Mutating a minibinder against a bacterial phosphohydrolase

The surface that the minibinder covered on its target, a bacterial phosphohydrolase, centred on a loop and the helix that follows it. The loop offered backbone groups and both basic and nonpolar side chains, while the helix presented valines and alanines around a glutamine.

Target sequence: MPERPAPQPSTGAKADQDSLEAAAQRLAEERHAAQRYGKLPYVVHLAQVRAVLSAYGYGGALGVAAWLHDTVEDTDTTPEEIAARFGEEVATLVWAVTGTGESRKERNRSAYEKIRKHPQAAILKLADRIANVEASREHPDKRAMYRDEHEAFERALAGLGDPRMWARLRAALLA

Starting binder sequence: SMEEMKAYIRKLVKKYMKKMVGASDEKILKLFREMLREQQEEAAKQAPGGSQAFINEAAQFFFPELNKYMYMPDSEIAQ

In silico complex, binder last:
């Protein structure tokens, strides 16, 4: 009986999620400690993804997963560790957005397949793409890459996610 | 007002990015945590009636402001 918290319908449920989210942030800081995002620590990217989710009212498991979403792909963290510490829903979301394969194209395709099976993960993936595109404004090679990828990205996730987030992503690509 | 909050954020980000020039990875992480905490506390203080919409808007301005420095040469940041 290791999984404890049933979600609470009260303010206690929000406090429990804030505690899990703080723990997720600390784990992500530790696991990504050697990683940079431009001049900044990698956790800055994770904080950006979390803030994008907040702008549209998303939190809970998506908020926790935002901090952890690159840990399986980039570090020795396993989906089993995430499930044990943060629950199955968080682990499923992280795994769905985890790309596998040697090339970027292969990794993207593998993630898109999993996201279609777990559609809530599209919200997380959209938040991640928005954060990356917005952060790439002064990096021409990355902007070109995201512009080149966009048709395939939008086609792969068609009908999923949040229309407001799709609009924000398109605006960011044109800026 | 949000104009006042944005002005605060611009100064805050510039201050912390200057402190990060030449700092170790451990120091930079500590400074980012401090900067994020200060931003969040100030947004809460300035939020009319504790408005979550105000706090969210402040956060949405903070990251684009921070992103201006992400690829900026150290010499330009130090000015």
């Amino acid at each position: 009986m290791p999984e404890r918290p049933a979600p609470q319908p009260s303010t206690g449920a929000k406090a429990d999620q804030d505690s899990l989210e703080a723990a997720a942030q600390r784990l992500a800081e530790e696991r990504h400690a050697a990683q940079r995002y431009g001049k900044l620590p990698y956790v800055v990217h994770l904080a950006q993804v979390r803030a994008v989710l907040s702008a549209y009212g998303y939190g809970g498991a998506l908020g926790v997963a935002a901090w952890l979403h690159d840990t399986v792909e980039d570090t020795d963290t396993t989906p089993e560790e995430i499930a044990a510490r943060f629950g199955e829903e968080v682990a499923t979301l992280v795994w769905a957005v985890t790309g596998t394969g040697e090339s970027r194209k292969e990794r993207n395709r593998s993630a898109y397949e999993k996201i279609r099976k777990h559609p809530q993960a599209a919200i997380l993936k959209l938040a991640d793409r928005i954060a990356n595109v917005e952060a790439s404004r002064e990096h021409p090679d990355k902007r070109a890459m995201y512009r080149d990828e966009h048709e395939a990205f939008e086609r792969a996730l068609a009908g999923l996610g949040d229309p407001r987030m799709w609009a924000r992503l398109r605006a960011a690509l044109l800026a | 007002s949000m104009e006042e909050m944005k002005a605060y954020i611009r100064k805050l980000v510039k201050k912390y990015m200057k402190k990060m020039v030449g700092a170790s990875d451990e120091k930079i992480l500590k400074l980012f945590r401090e900067m994020l905490r200060e931003q969040q506390e100030e947004a809460a203080k300035q939020a009319p009636g504790g408005s979550q919409a105000f706090i969210n808007e402040a956060a949405q301005f903070f990251f684009p402001e921070l992103n201006k420095y992400m690829y900026m040469p150290d010499s330009e940041i130090a000015q």

Every structure and outcome here was computed rather than measured. Each candidate carried mutations in the binder and was compared with the baseline, the best design up to that point.

1. Swapping in p.Asn56Val/p.Leu66Glu/p.Ile77Val gave a far weaker predicted binder. The candidate could not be placed reliably on the target. Binder Leu66 had rested against target Leu40, so a carboxylate beside that nonpolar side chain was a plausible cause, although the two valines may have contributed.

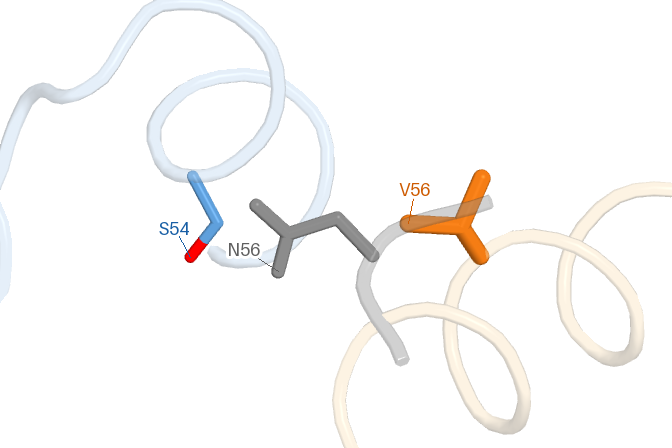
The p.Asn56Val site near target Ser54, overlaid on the baseline pose, with the old side chain gray, the new one orange and target residues blue. In every panel, a dashed line is a polar contact in that particular model; the text counts only contacts that most of the models share.

2. The modelled complex suggested that p.Ala44Lys/p.Ile55Glu left binding about the same. Neither position made lasting contact with the target before or after mutation, which probably explained why the new charges were tolerated. The baseline was retained.

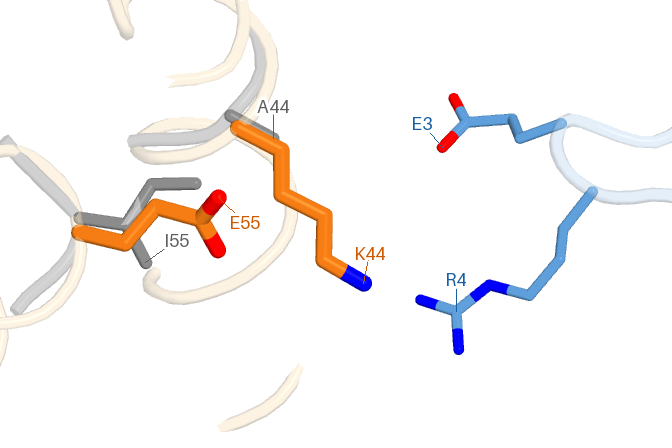
The p.Ala44Lys/p.Ile55Glu sites with target Glu3 and Arg4.

3. The p.Gln60Tyr/p.Phe63Leu candidate, modelled with the target, was seemingly a much weaker binder. Binder Gln60 had hydrogen-bonded to target Arg168 and the Ala51 backbone, whereas tyrosine only grazed the surface. The smaller Leu63 no longer reached target Ala51. Either change could have been responsible.

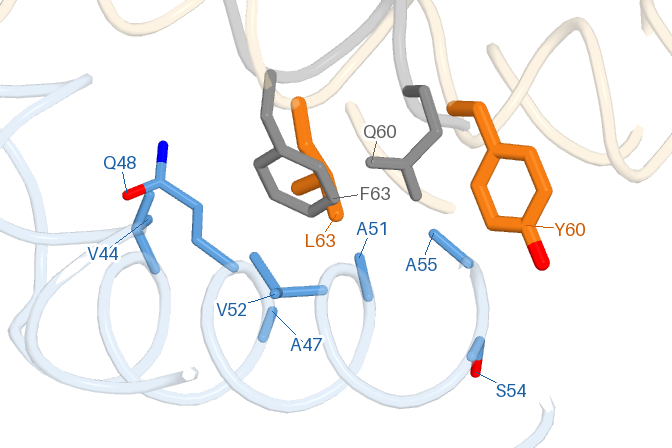
The p.Gln60Tyr/p.Phe63Leu sites with target Ala47, Gln48, Ala51 and Ala55.

4. With p.Ile28Leu/p.Met70Leu in place, the binder was predicted to outbind the baseline, and both mutations were carried forward. Binder Leu28 kept target Pro41 and added packing against Arg36, perhaps because leucine branches farther from the backbone. Binder Leu70 exchanged target Gly38 for the nonpolar Leu40 and preserved the backbone hydrogen bond with Lys39. Their contributions were not separated.

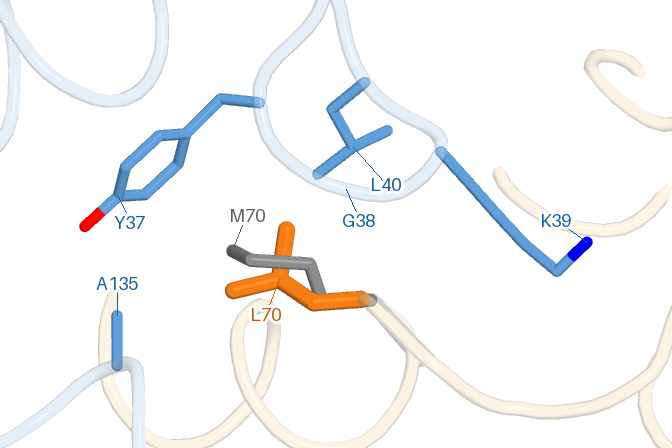
The p.Met70Leu site with target Tyr37, Gly38, Lys39, Leu40 and Ala135.

5. In silico, p.Lys45Arg/p.Gln60Asn made little difference to expected affinity and was not kept. Binder position 45 stayed off the interface. The shorter Asn60 lost contact with target Ala55, but its amide still hydrogen-bonded to Arg168 and the Ala51 backbone.

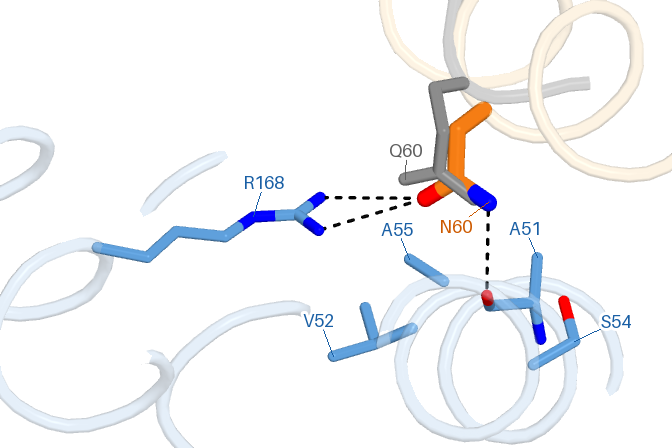
The p.Gln60Asn site with target Ala51, Ala55 and Arg168.

6. For p.Met20His/p.Leu70Ile, predicted binding moved downward. Binder His20 met target Leu40 as methionine had, but Ile70 lost target Ala135, and binder Met72 lost its backbone hydrogen bond to target Lys39. A β-branched residue may have fitted this helix end less well than leucine or methionine, although histidine could also have carried a cost.

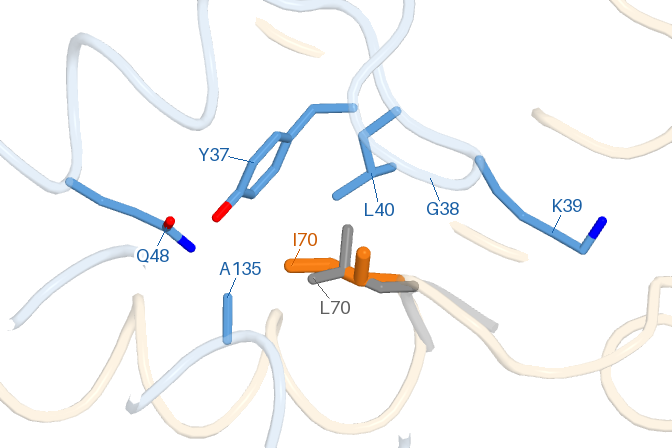
The p.Leu70Ile site with target Tyr37, Lys39, Leu40 and Ala135.

7. Introducing p.Lys27Glu/p.Asn56Asp/p.Gln60Asn gave about as good a predicted binder, and the baseline stood. Binder Glu27 and Asp56 found no steady partners, and Asn60 merely brushed target Ala51 and Ala55. The contacts did not explain why losing the hydrogen bonds at position 60 cost so little.

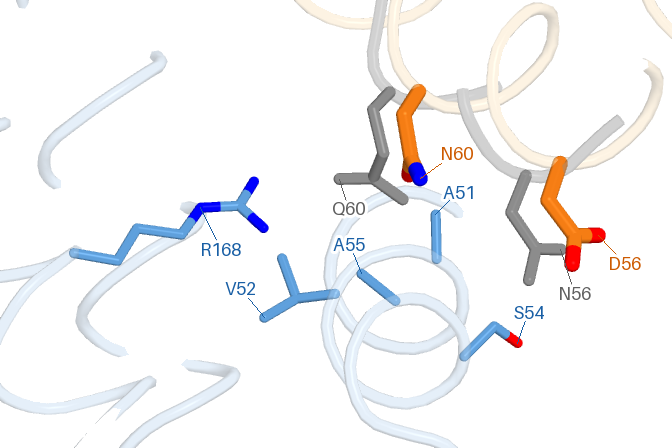
The p.Asn56Asp/p.Gln60Asn sites with target Ala51, Ser54, Ala55 and Arg168.

8. Modelling suggested that p.Gln60Ile/p.Leu66Trp/p.Pro73Tyr greatly loosened binding. Binder Ile60 touched target Arg168 but had no amide to bond with it, Trp66 only skimmed target Leu40 and Gln48, and Tyr73 made no lasting contact. The binder shifted, possibly to accommodate the bulky indole, and its Met17 left target Leu40.

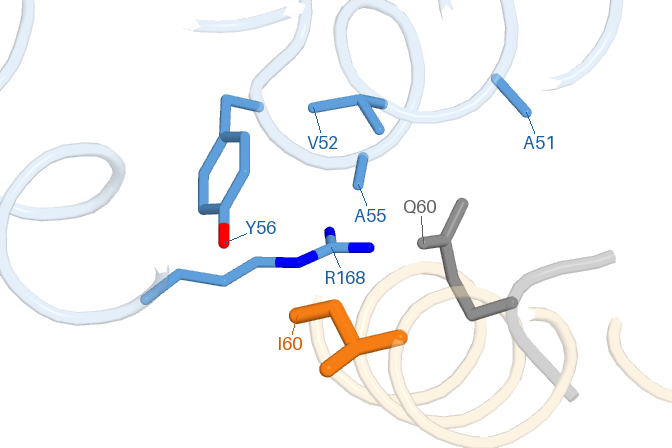
The p.Gln60Ile site with target Ala51, Ala55 and Arg168.

9. The p.Leu36Tyr/p.Asn56Asp/p.Gln60Asn candidate was seemingly a stronger binder in the model and became the baseline. Binder Asp56 hydrogen-bonded to target Ser54, a natural pairing of carboxylate and hydroxyl, and lay against Ala55. Binder Asn60 nestled against target Ala51, bonding to its backbone and to Arg168. Binder Tyr36 only grazed target Ala47 and Ala51, yet the other two mutations had brought no gain in candidate 7, so the effect appeared to depend on context.

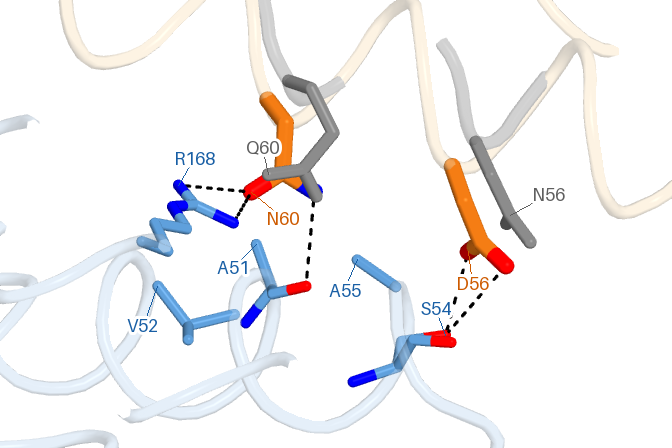
The p.Asn56Asp/p.Gln60Asn sites with target Ala51, Ser54, Ala55 and Arg168.

10. With p.Tyr36Met/p.Leu66Phe, predicted binding fell far below the baseline. Binder Met36 made no steady contact, while Phe66 kept target Leu40 and added Val44. However, binder Phe32 lost target Ala47, and Asp56 lost target Ser54. The larger residue at 66 may have gained local packing at the expense of the overall fit.

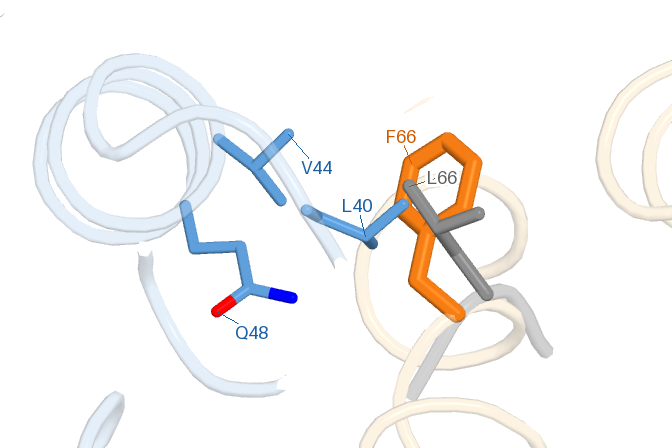
The p.Leu66Phe site with target Leu40, Val44 and Gln48.

11. In silico, p.Asn60Glu/p.Asn67Asp/p.Met72Tyr sharply lowered expected affinity. Binder Glu60 formed a salt bridge with target Arg168 but gave up Ala51, and binder Asp56 disengaged. Binder Asp67 lacked the hydrogen bond to target Gln48, while Tyr72 preserved the backbone bond to target Lys39. The new charge pair apparently could not offset the losses.

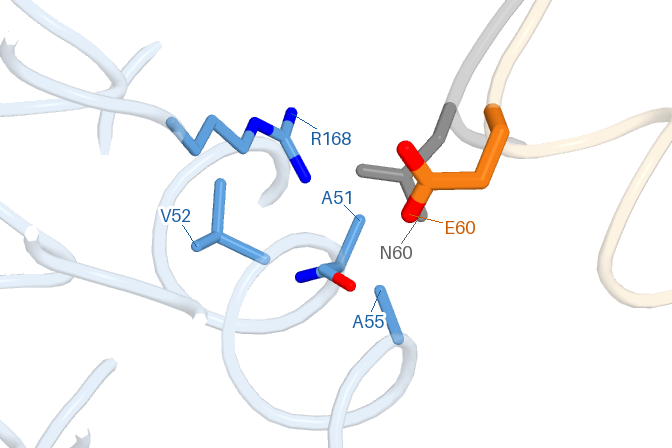
The p.Asn60Glu site with target Ala51, Ala55 and Arg168.

12. For p.Tyr36Leu/p.Leu70Met, predicted binding stayed roughly level, and the baseline was kept. Binder Leu36 made no steady contact, and Met70 covered all of leucine's target partners plus Gly38. Since both mutations restored starting residues, neither Tyr36 nor Leu70 seemed essential to the earlier gains.

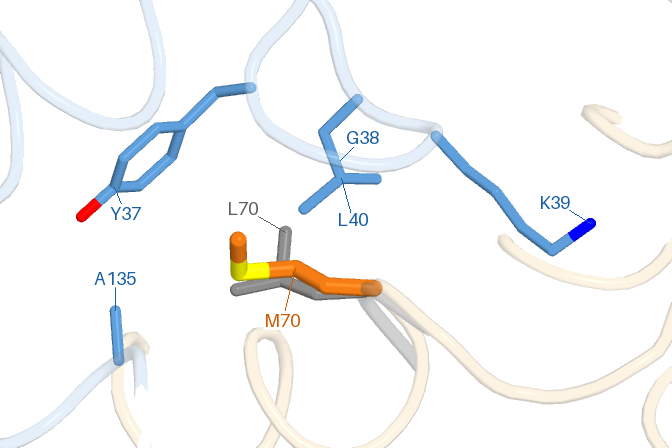
The p.Leu70Met site with target Tyr37, Gly38, Lys39, Leu40 and Ala135.

13. Swapping in p.Asp25Asn/p.Tyr71His gave a comparable predicted binder, which was not adopted. Binder Asn25 replaced a salt bridge to target Arg36 with a hydrogen bond, and His71 kept target His139 while losing Gly38. Each retained a partner, which may have sufficed.

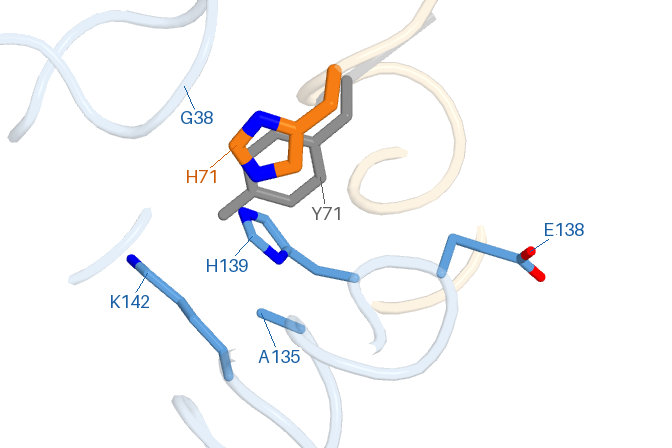
The p.Tyr71His site with target Gly38 and His139.

14. The modelled complex indicated that p.Ala23Lys/p.Leu28Ile/p.Asn60Gln loosened binding. Binder Lys23, like alanine, scarcely reached target Arg36, and Ile28 lost its packing there. Binder Gln60 kept its bond to the target Ala51 backbone but not to Arg168, and Asp56 parted from target Ser54. The longer amide may have been less compatible with Asp56, though its effect was not isolated.

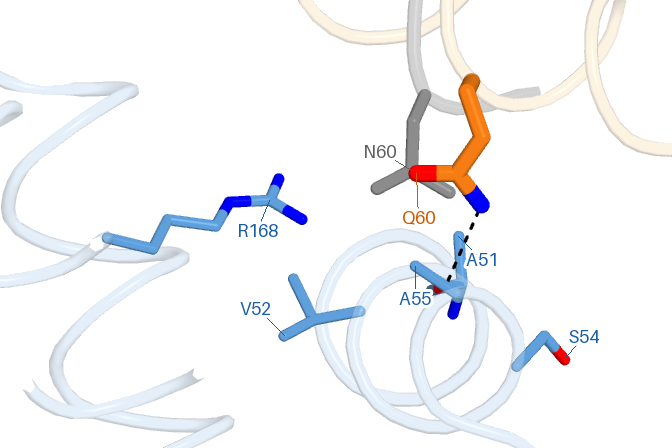
The p.Asn60Gln site with target Ala51, Ser54, Ala55 and Arg168.

15. The p.Leu28Ala/p.Leu29Phe candidate was modelled as a much weaker binder. The small Ala28 kept target Pro41 but lost Arg36. Binder Phe29 added target Val43, yet the salt bridge from binder Arg33 to target Glu29 disappeared, as did the bond from Asp56 to target Ser54. Redistributing bulk along the second helix may have unsettled these polar pairs.

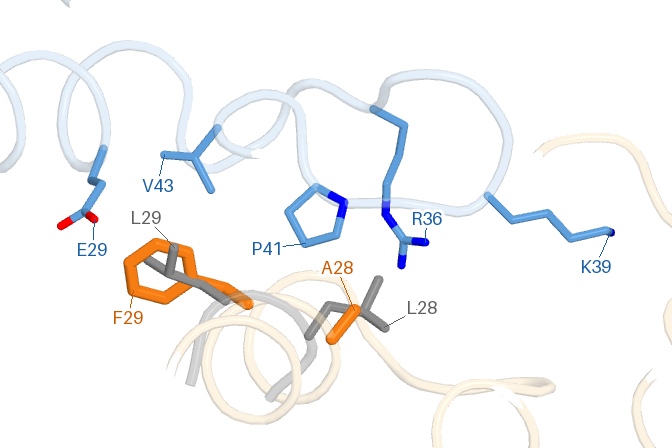
The p.Leu28Ala/p.Leu29Phe sites with target Glu29, Arg36, Pro41 and Val43.

16. With p.Asp56Asn/p.Asn60Gln/p.Leu70Ile in place, the binder was predicted to underperform the baseline. Its Asn56 lost target Ser54 and Ala55, Gln60 lost target Arg168, and Ile70 again missed target Ala135. These losses echoed candidates 6 and 14 without singling out one cause.

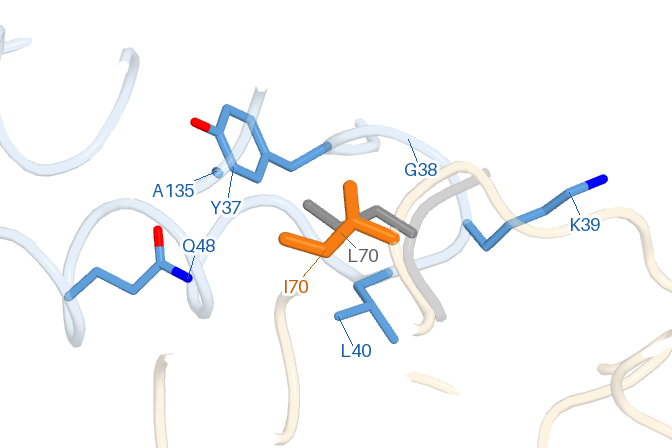
The p.Leu70Ile site with target Tyr37, Lys39, Leu40 and Ala135.

17. In silico, p.Phe32Ile/p.Asn67Asp/p.Pro73Ala greatly reduced expected affinity. Binder Phe32 had spanned target Val43, Val44 and Ala47, whereas isoleucine reached only Pro41 and Val44, and binder Met17, Leu28 and Leu29 also lost contacts. Binder Asp67 and Ala73 kept their predecessors' contacts, which pointed to the missing ring without excluding a cost from the new charge.

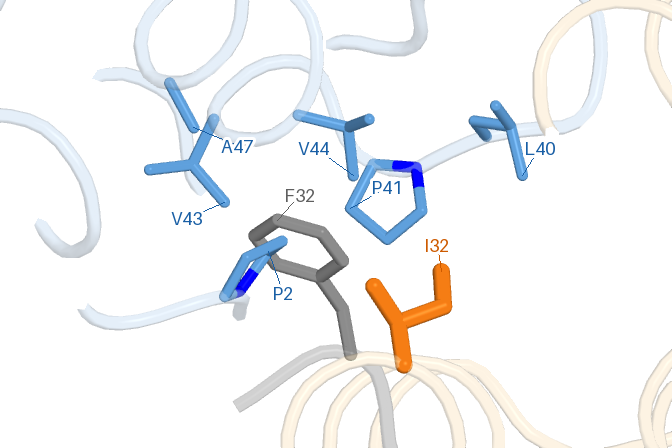
The p.Phe32Ile site with target Pro41, Val43, Val44 and Ala47.

Candidate 9 was the best design overall and had a confidently predicted interface. It differed from the start by p.Ile28Leu/p.Leu36Tyr/p.Asn56Asp/p.Gln60Asn/p.Met70Leu.

Final binder sequence: SMEEMKAYIRKLVKKYMKKMVGASDEKLLKLFREMYREQQEEAAKQAPGGSQAFIDEAANFFFPELNKYLYMPDSEIAQ

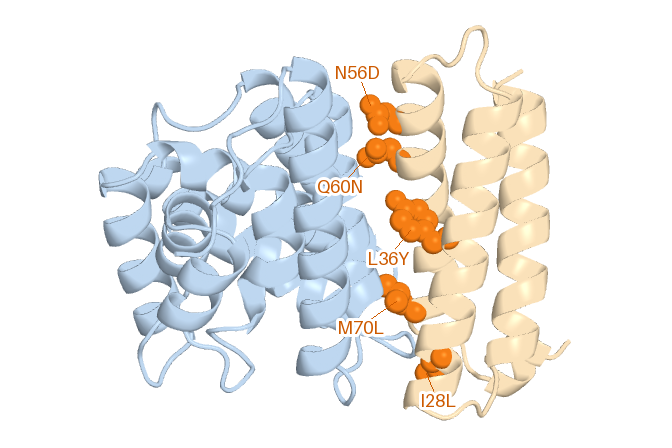
The whole final complex, with the target pale blue, the binder pale orange and side chains that differ from the start as orange spheres.

The predictions favored a binder with a nonpolar core: Phe32 and Phe63 over the valines and alanines of the target helix, Leu28 against target Arg36 and Pro41, and Leu66 against target Leu40. At binder position 70, leucine or methionine reached target Ala135 while pairing with the Lys39 backbone. Around this core, the predictions favored short polar side chains, with Asp56 facing target Ser54, Asn60 bridging target Ala51 and Arg168, and Asn67 meeting target Gln48, together with a salt bridge from Arg33 to target Glu29. Binder positions 25 and 71 tolerated conservative changes.

Because mutations came in groups, the choices to avoid were inferred. They included charged or aromatic residues at binder position 66, β-branching at 70, smaller side chains at 28, 32 or 63, aspartate at 67, and departures from a neutral amide at 60. A new contact seldom improved predicted binding when established ones were lost elsewhere.